# Fitting a minibinder to holo-[acyl-carrier-protein] synthase

A surface that mixes oily side chains with charges poses a chemical problem: a binder must cover the former without stranding the latter away from water. This site on holo-[acyl-carrier-protein] synthase from Actinomycetota sets phenylalanines, leucines and methionines among several arginines and a glutamate.

Target sequence: MIRGIGVDAVDIERFRTSLGRTPSMRGRLFTEQELADVAEQVDQVRSLAARFAAREAVMKAMGLGLGAFGFHEVWVSRSTSGAPLLHVTGRAAELAVDRGITSWHLSLTHTDLVAIAYVVAE

Starting binder, 94 residues: MSEEEREKIWDMFDNVLENSSVTSDDVLNLLDYLLKVLKENGFKDSKLYKKTKSFKKKYKKWIKEGISEEQFEEAERELGQIAFLFFELDLENQ

Predicted starting complex, target first:
């Protein structure tokens, strides 16, 4: 049973500009693992924008806003096939359990201009 | 808001969030400047403005009464959340 759906789109060049202004926000927005996962990419910003969109999509899927859980409680890893995997931990996981959510589904895509995250909570 | 206002706000956030020697005056100066800029640029009704104003009131009370370790940790979380909201607003209004 679907408990929620969230979609978010992030303008990649606007995201690049915002991250460039705020070096400290990289570590606040993203886990060390996420930063490591993109470290070898020619253009990390596209991948980070998609991961930011995933957090926003999770918030939307739960009907929640900023402040409900910490930035590092929702994060994205790569499977061995390269597919994105969503992790929901800590307070965010507690809120998900309270809403009857037992599984998360994530899809990421992008153009040259926009990164998109689509999240389904079941 | 102007590029200069954005840069100053981000400089203040970087200082408050990353500097181990941050004082309560540093925090209050950031919150006051942020509220001023948001109000002047038509963001008085935003989630960011409301959250910042509410946190400023709470933080001043904690400082006046003697901030506990738990309240200090909550203040750090609140400041991070405010920075995130400003990041979103900045992202949406470029």
């Amino acid at each position: 049973m679907i408990r929620g759906i969230g979609v978010d789109a992030v303008d990649i060049e606007r995201f690049r500009t915002s991250l460039g202004r705020t070096p400290s926000m990289r570590g606040r927005l993203f886990t060390e693992q996420e930063l490591a996962d993109v470290a070898e990419q020619v253009d990390q910003v596209r991948s980070l924008a998609a991961r930011f969109a995933a957090r926003e999509a999770v918030m939307k899927a739960m009907g929640l806003g900023l402040g409900a859980f910490g930035f590092h409680e929702v994060w994205v890893s790569r499977s061995t096939s390269g597919a994105p995997l969503l992790h929901v931990t800590g307070r965010a996981a507690e809120l998900a359990v309270d809403r009857g959510i037992t599984s998360w589904h994530l899809s990421l895509t992008h153009t040259d201009l926009v990164a998109i995250a689509y999240v389904v909570a079941e | 808001m102007s590029e200069e206002e954005r840069e100053k706000i981000w400089d203040m956030f970087d200082n408050v969030l990353e500097n181990s020697s941050v004082t309560s005056d540093d925090v209050l100066n950031l919150l006051d400047y942020l509220l001023k800029v948001l109000k002047e640029n038509g963001f008085k009704d935003s989630k960011l403005y409301k959250k910042t104003k509410s946190f400023k009131k709470k933080y001043k009370k904690w400082i006046k009464e003697g901030i506990s370790e738990e309240q200090f940790e909550e203040a750090e979380r609140e400041l991070g959340q405010i920075a995130f909201l400003f990041f979103e607003l900045d992202l949406e209004n470029q």

The binder meets the site mainly through helices 1 and 4. All structures and changes in binding described here come from computation, not experiment.

## The aromatic side chains of helix 4

Variant 1 substitutes R to Q at position 6 and F to M at position 87, and is predicted to be deleterious. Binder Q6 replaces a like-charge encounter with target R21 by a hydrogen bond. However, binder M87 loses the ring's contacts with target L19 and L29, and binder E3 loses its salt bridge to R21. These losses may outweigh the relief of repulsion.

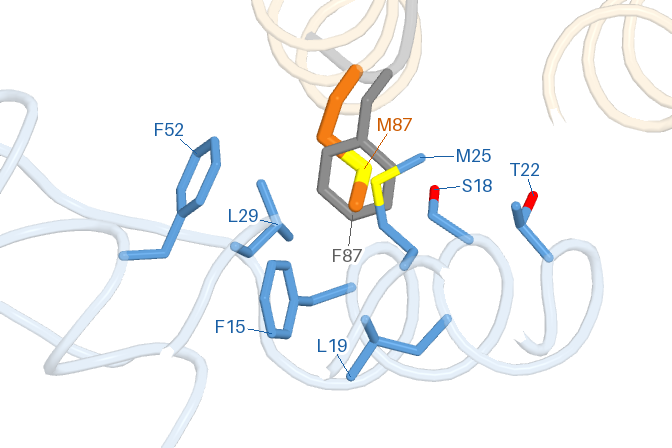
F to M at position 87 near target F15, L19, L29 and F52, with the old side chain gray, the new one orange and the target blue. Each close-up shows one of several predicted models, with close polar atoms joined by dashes; the text goes by what most predictions agree on, which may be fewer bonds.

Variant 2 combines E to Q at position 3 with F to W at position 84, for a large predicted benefit. Binder Q3 trades the salt bridge for contact with target P23. Binder F84 lay against target L29, F52, L66 and F71; W84 leaves L29, adds R55, E56, M59 and G67, and hydrogen-bonds to the backbone of F69. Indole offers a broader face and an NH donor, a plausible source of the gain, though neither substitution is tested alone. The pose shifts, bringing binder E7 to target S24. This becomes the running best.

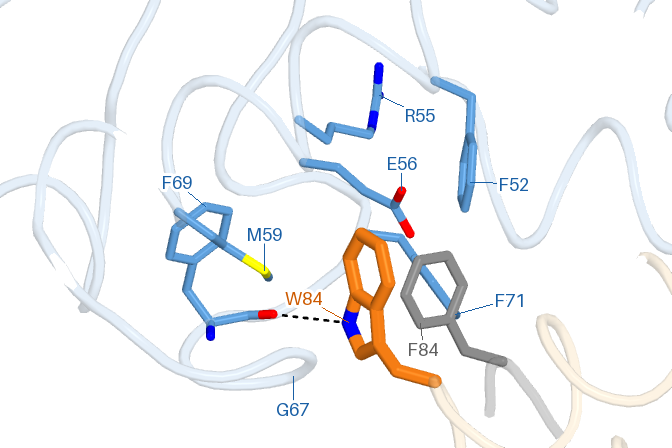
F to W at position 84, with target F52, R55, E56, M59, F69 and F71.

Variant 3, W to A at position 84 and N to Q at position 93, is predicted to be strongly deleterious. Binder A84 keeps only target F71, Q93 loses a backbone hydrogen bond with target R21, and the pose shifts. A methyl group probably leaves the indole's space unfilled.

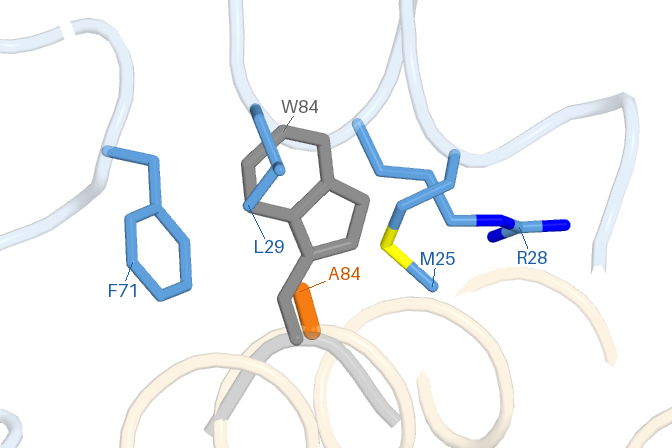
W to A at position 84 near target L29 and F71, with the old binder laid onto the new pose.

Variant 4 makes F to V at position 87 and L to D at position 91. The predicted effect is severely deleterious. Binder V87 keeps target L29 and F52 and gains F71, but loses F15, S18 and M25. Binder D91 retains target R14 but also leaves F15, so both substitutions uncover the same ring, a likely cost.

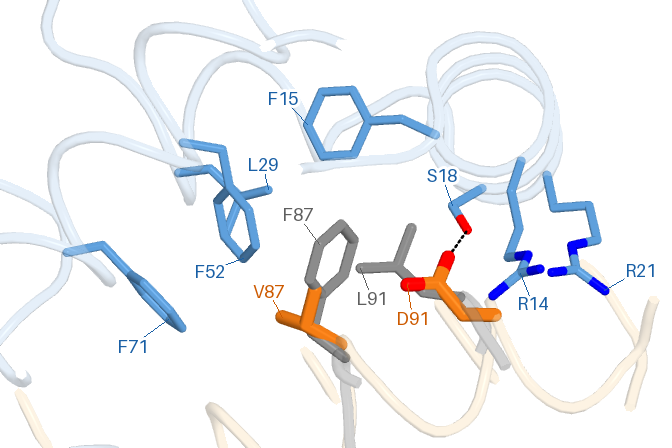
F to V at position 87 and L to D at position 91, with target R14, F15, L29 and F52.

## Helix 4 along the target's arginines

In variant 5, D to A at position 90 and L to M at position 91 are predicted to be deleterious. Binder A90 gives up a hydrogen bond to target S18 and a salt bridge to R21. Binder M91 preserves leucine's contacts with target R14 and F15 and adds S18. Leaving position 90 without a partner may contribute.

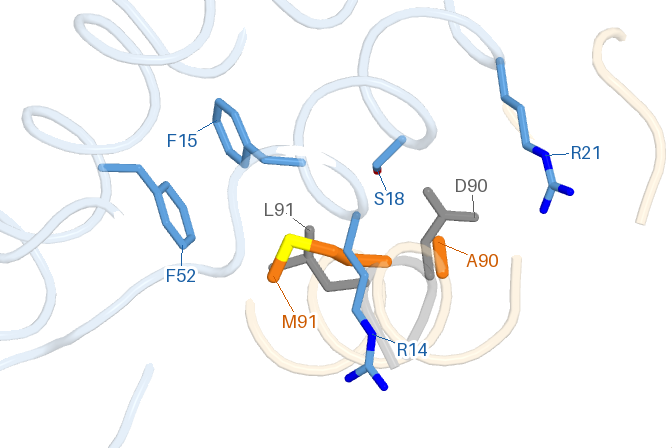
D to A at position 90 and L to M at position 91, with target R14, F15, S18 and R21.

Variant 6 pairs R to K at position 77 with F to H at position 87, also deleterious by prediction. Binder K77 no longer approaches the like-charged target R91. Binder H87 abandons the hydrophobic cluster, touching target S18 and R21 and hydrogen-bonding to T22 in a different pose. A polar ring seems a poor replacement for phenyl here.

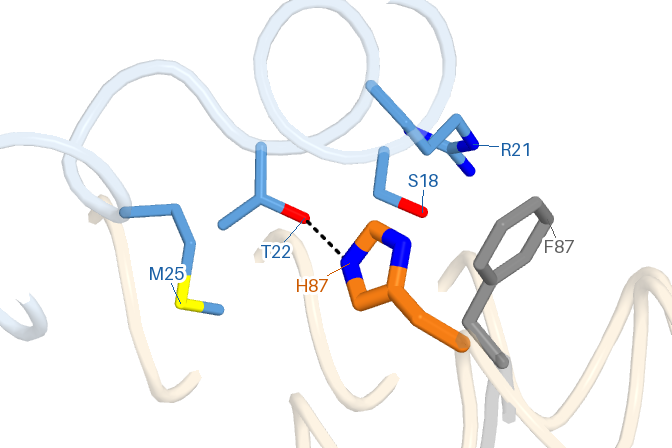
F to H at position 87 near target S18, R21 and T22, with the old binder laid onto the new pose.

Variant 7 brings R to H at position 77 and D to L at position 90, and the prediction is deleterious. Binder H77 turns the repulsion with target R91 into a hydrogen bond, but L90, like alanine, finds no lasting partner. Binder Q94 also loses its hydrogen bond to target S18.

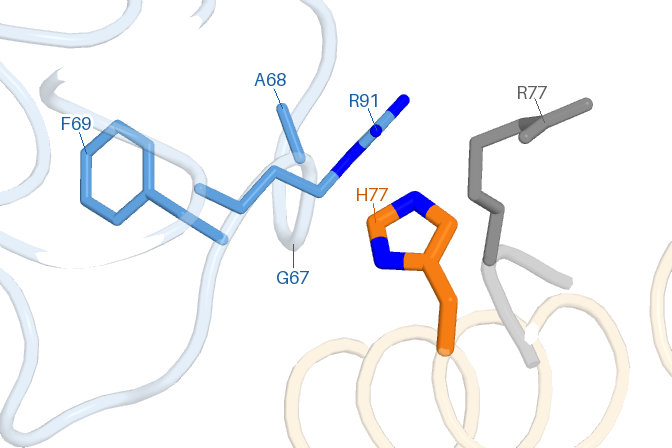
R to H at position 77, with target G67, F69 and R91.

Variant 8, G to Y at position 80 and L to V at position 91, is expected to be deleterious. Binder G80 only grazed target G67, whereas Y80 rests on G70. The shorter binder V91 keeps target R14 but loses F15. The contacts do not settle which substitution is responsible.

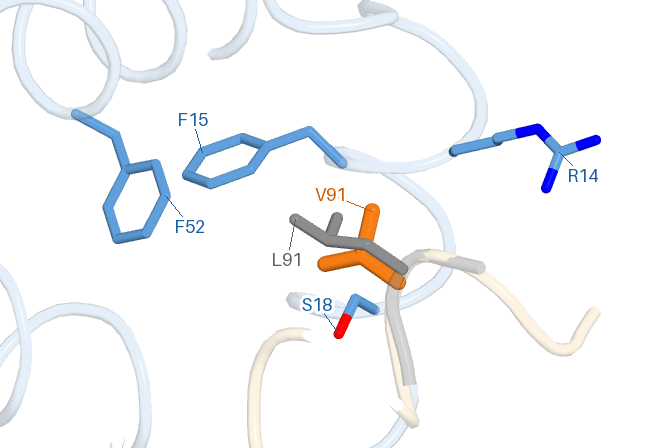
L to V at position 91, with target R14 and F15.

## The interface center and the binder's ends

Variant 9 substitutes W to Q at position 84 and N to W at position 93, with a strongly deleterious predicted effect. Binder Q84 retains only target F71, W93 loses the backbone bond with target R21, and the pose shifts. Glutamine can donate hydrogen bonds, but apparently cannot replace the indole's broad surface.

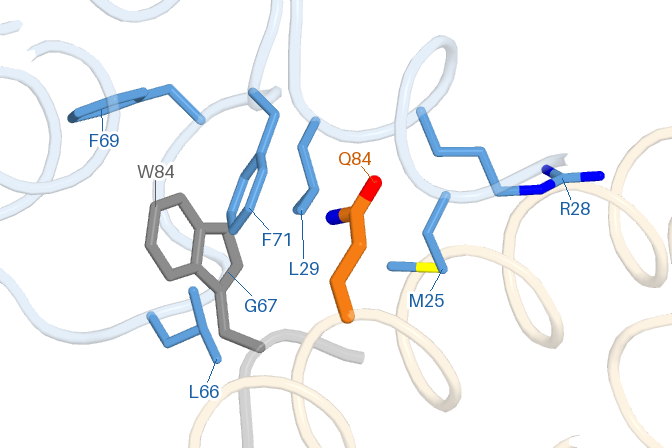
W to Q at position 84 near target L66, F69 and F71, with the old binder laid onto the new pose.

Variant 10 has E to D at position 88 and Q to E at position 94, a pair predicted to be deleterious. Binder D88 still faces the like-charged target E56. Binder Q94 hydrogen-bonded to target T17, S18 and the R14 backbone, while E94 merely brushes R21. A carboxylate cannot donate hydrogen bonds as an amide does, which may explain the loss.

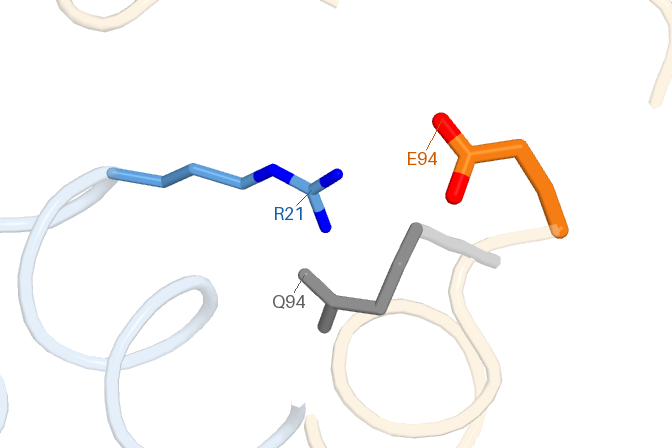
Q to E at position 94 near target R21, with the old binder laid onto the new pose.

For variant 11, E to R at position 7 and E to V at position 92, the prediction is sharply deleterious. Binder E7 hydrogen-bonded to target S24 and formed a salt bridge with R28; R7 holds no stable contact. Binder V92 preserves a backbone bond with target R14, making charge reversal at position 7 the likelier cause.

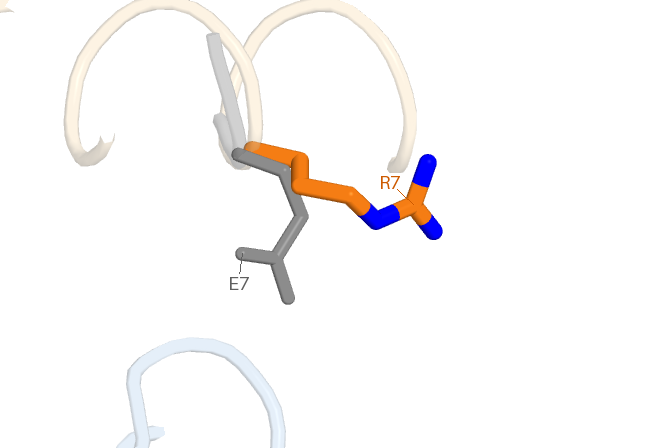
E to R at position 7, with the old binder laid onto the new pose and no target residue near enough to draw.

## The flanks of helix 4

Variant 12 introduces E to H at position 88 and L to F at position 89, and is predicted to be beneficial. Binder H88 still lies against target L66, but hydrogen-bonds to E56 where glutamate placed like charges together. Binder position 89 has no lasting contact before or after, so relief of repulsion is the likelier explanation. The running best takes both substitutions.

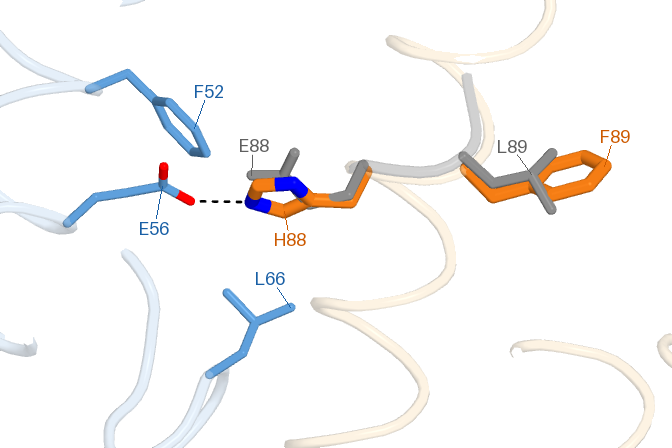
E to H at position 88 and L to F at position 89, with target F52, E56 and L66.

Variant 13, R to L at position 77 and L to I at position 91, comes out neutral in prediction and is not kept. Binder L77 touches target R91 without repulsion, while I91 keeps target R14 but loses F15. The effects may cancel, or both may be small.

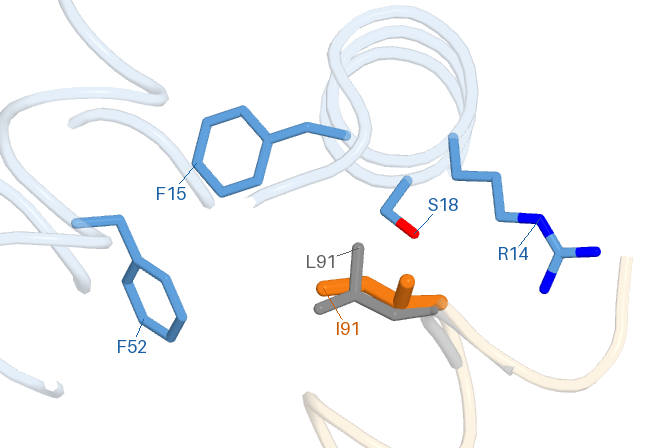
L to I at position 91, with target R14 and F15.

Variant 14 makes I to V at position 63 and L to K at position 85, and is likewise predicted to be neutral. Binder position 63, in helix 3, stays off the target, and K85 only skims target L66, where leucine rested. That contact seems dispensable, and the running best stands.

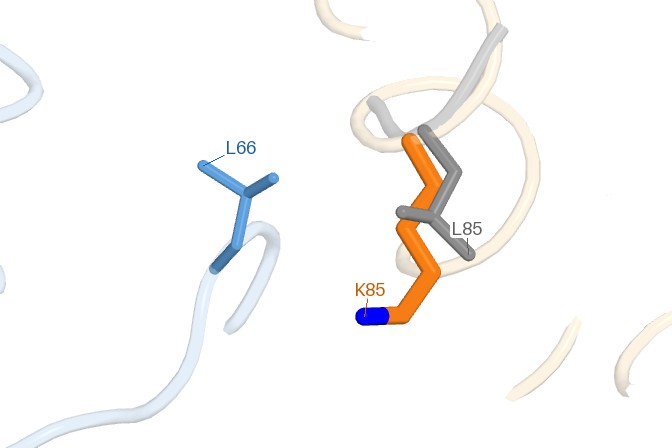
L to K at position 85, with target L66.

Variant 15 joins E to K at position 76 with D to Q at position 90, a change predicted to be beneficial. Binder position 76 has no persistent target contact either way. Binder Q90 surrenders aspartate's hydrogen bond and salt bridge, lightly touching target S18, T22 and M25, while binder R6 gains hydrogen bonds to target T22 and the R21 backbone. The contacts do not clearly explain the gain, but the salt bridge is evidently not essential. This becomes the running best.

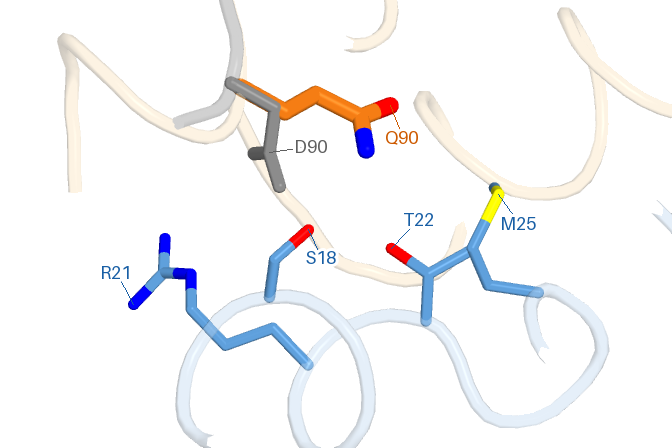
D to Q at position 90, with target S18, R21, T22 and M25.

Variant 16, L to Y at position 91 and Q to R at position 94, is predicted to be highly deleterious. Binder Y91 keeps target F15, adds V10 and R14, and hydrogen-bonds to the D11 backbone. Binder R94, however, loses glutamine's bonds to the target R14 and S18 backbones and puts positive charge beside R14. That may outweigh tyrosine's added contacts.

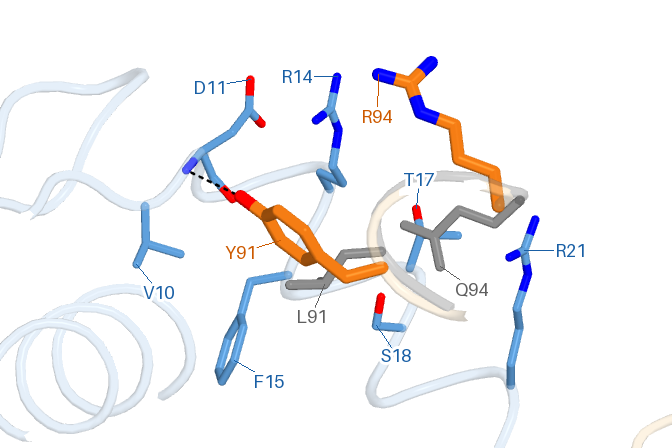
L to Y at position 91 and Q to R at position 94, with target D11, R14, F15 and S18.

## The whole interface

The best design is variant 15, which carries forward the substitutions of variants 2 and 12. Its modelled interface is confident, and its predicted binding is far better than the start's.

Final binder: MSQEEREKIWDMFDNVLENSSVTSDDVLNLLDYLLKVLKENGFKDSKLYKKTKSFKKKYKKWIKEGISEEQFEEAKRELGQIAWLFFHFQLENQ

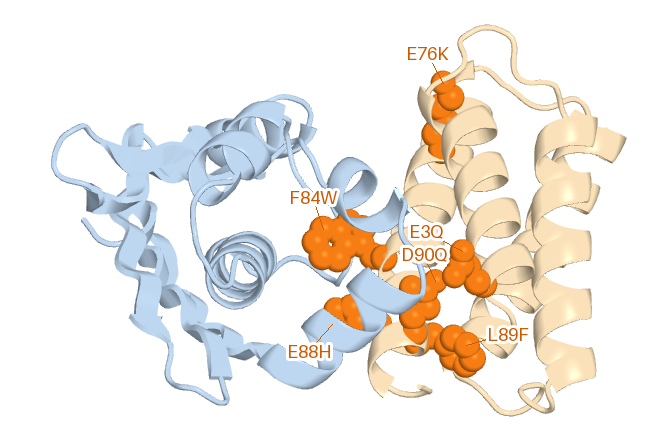
The final complex, with the target pale blue, the binder pale orange and side chains that differ from the start as orange spheres.

Because substitutions come in pairs, preferences at single positions remain inferences. The predictions favor an aromatic core on the binder: W84 against target F52, M59, L66 and F71, with a hydrogen bond to the F69 backbone, and F87 over target F15, M25, L29 and F52. Smaller or more polar replacements fare worse. Binder position 91 suits leucine beside target F15, with isoleucine apparently tolerated.

Around that core, the predictions favor an acid at binder position 7 for target S24 and R28, histidine at 88 for target E56, and glutamine at 94 for the target stretch from R14 to S18. Binder position 90 accepts glutamine, whereas variants with alanine or leucine there lose ground. They disfavor positive charge at binder position 7, acids at 88 and either charge at 94.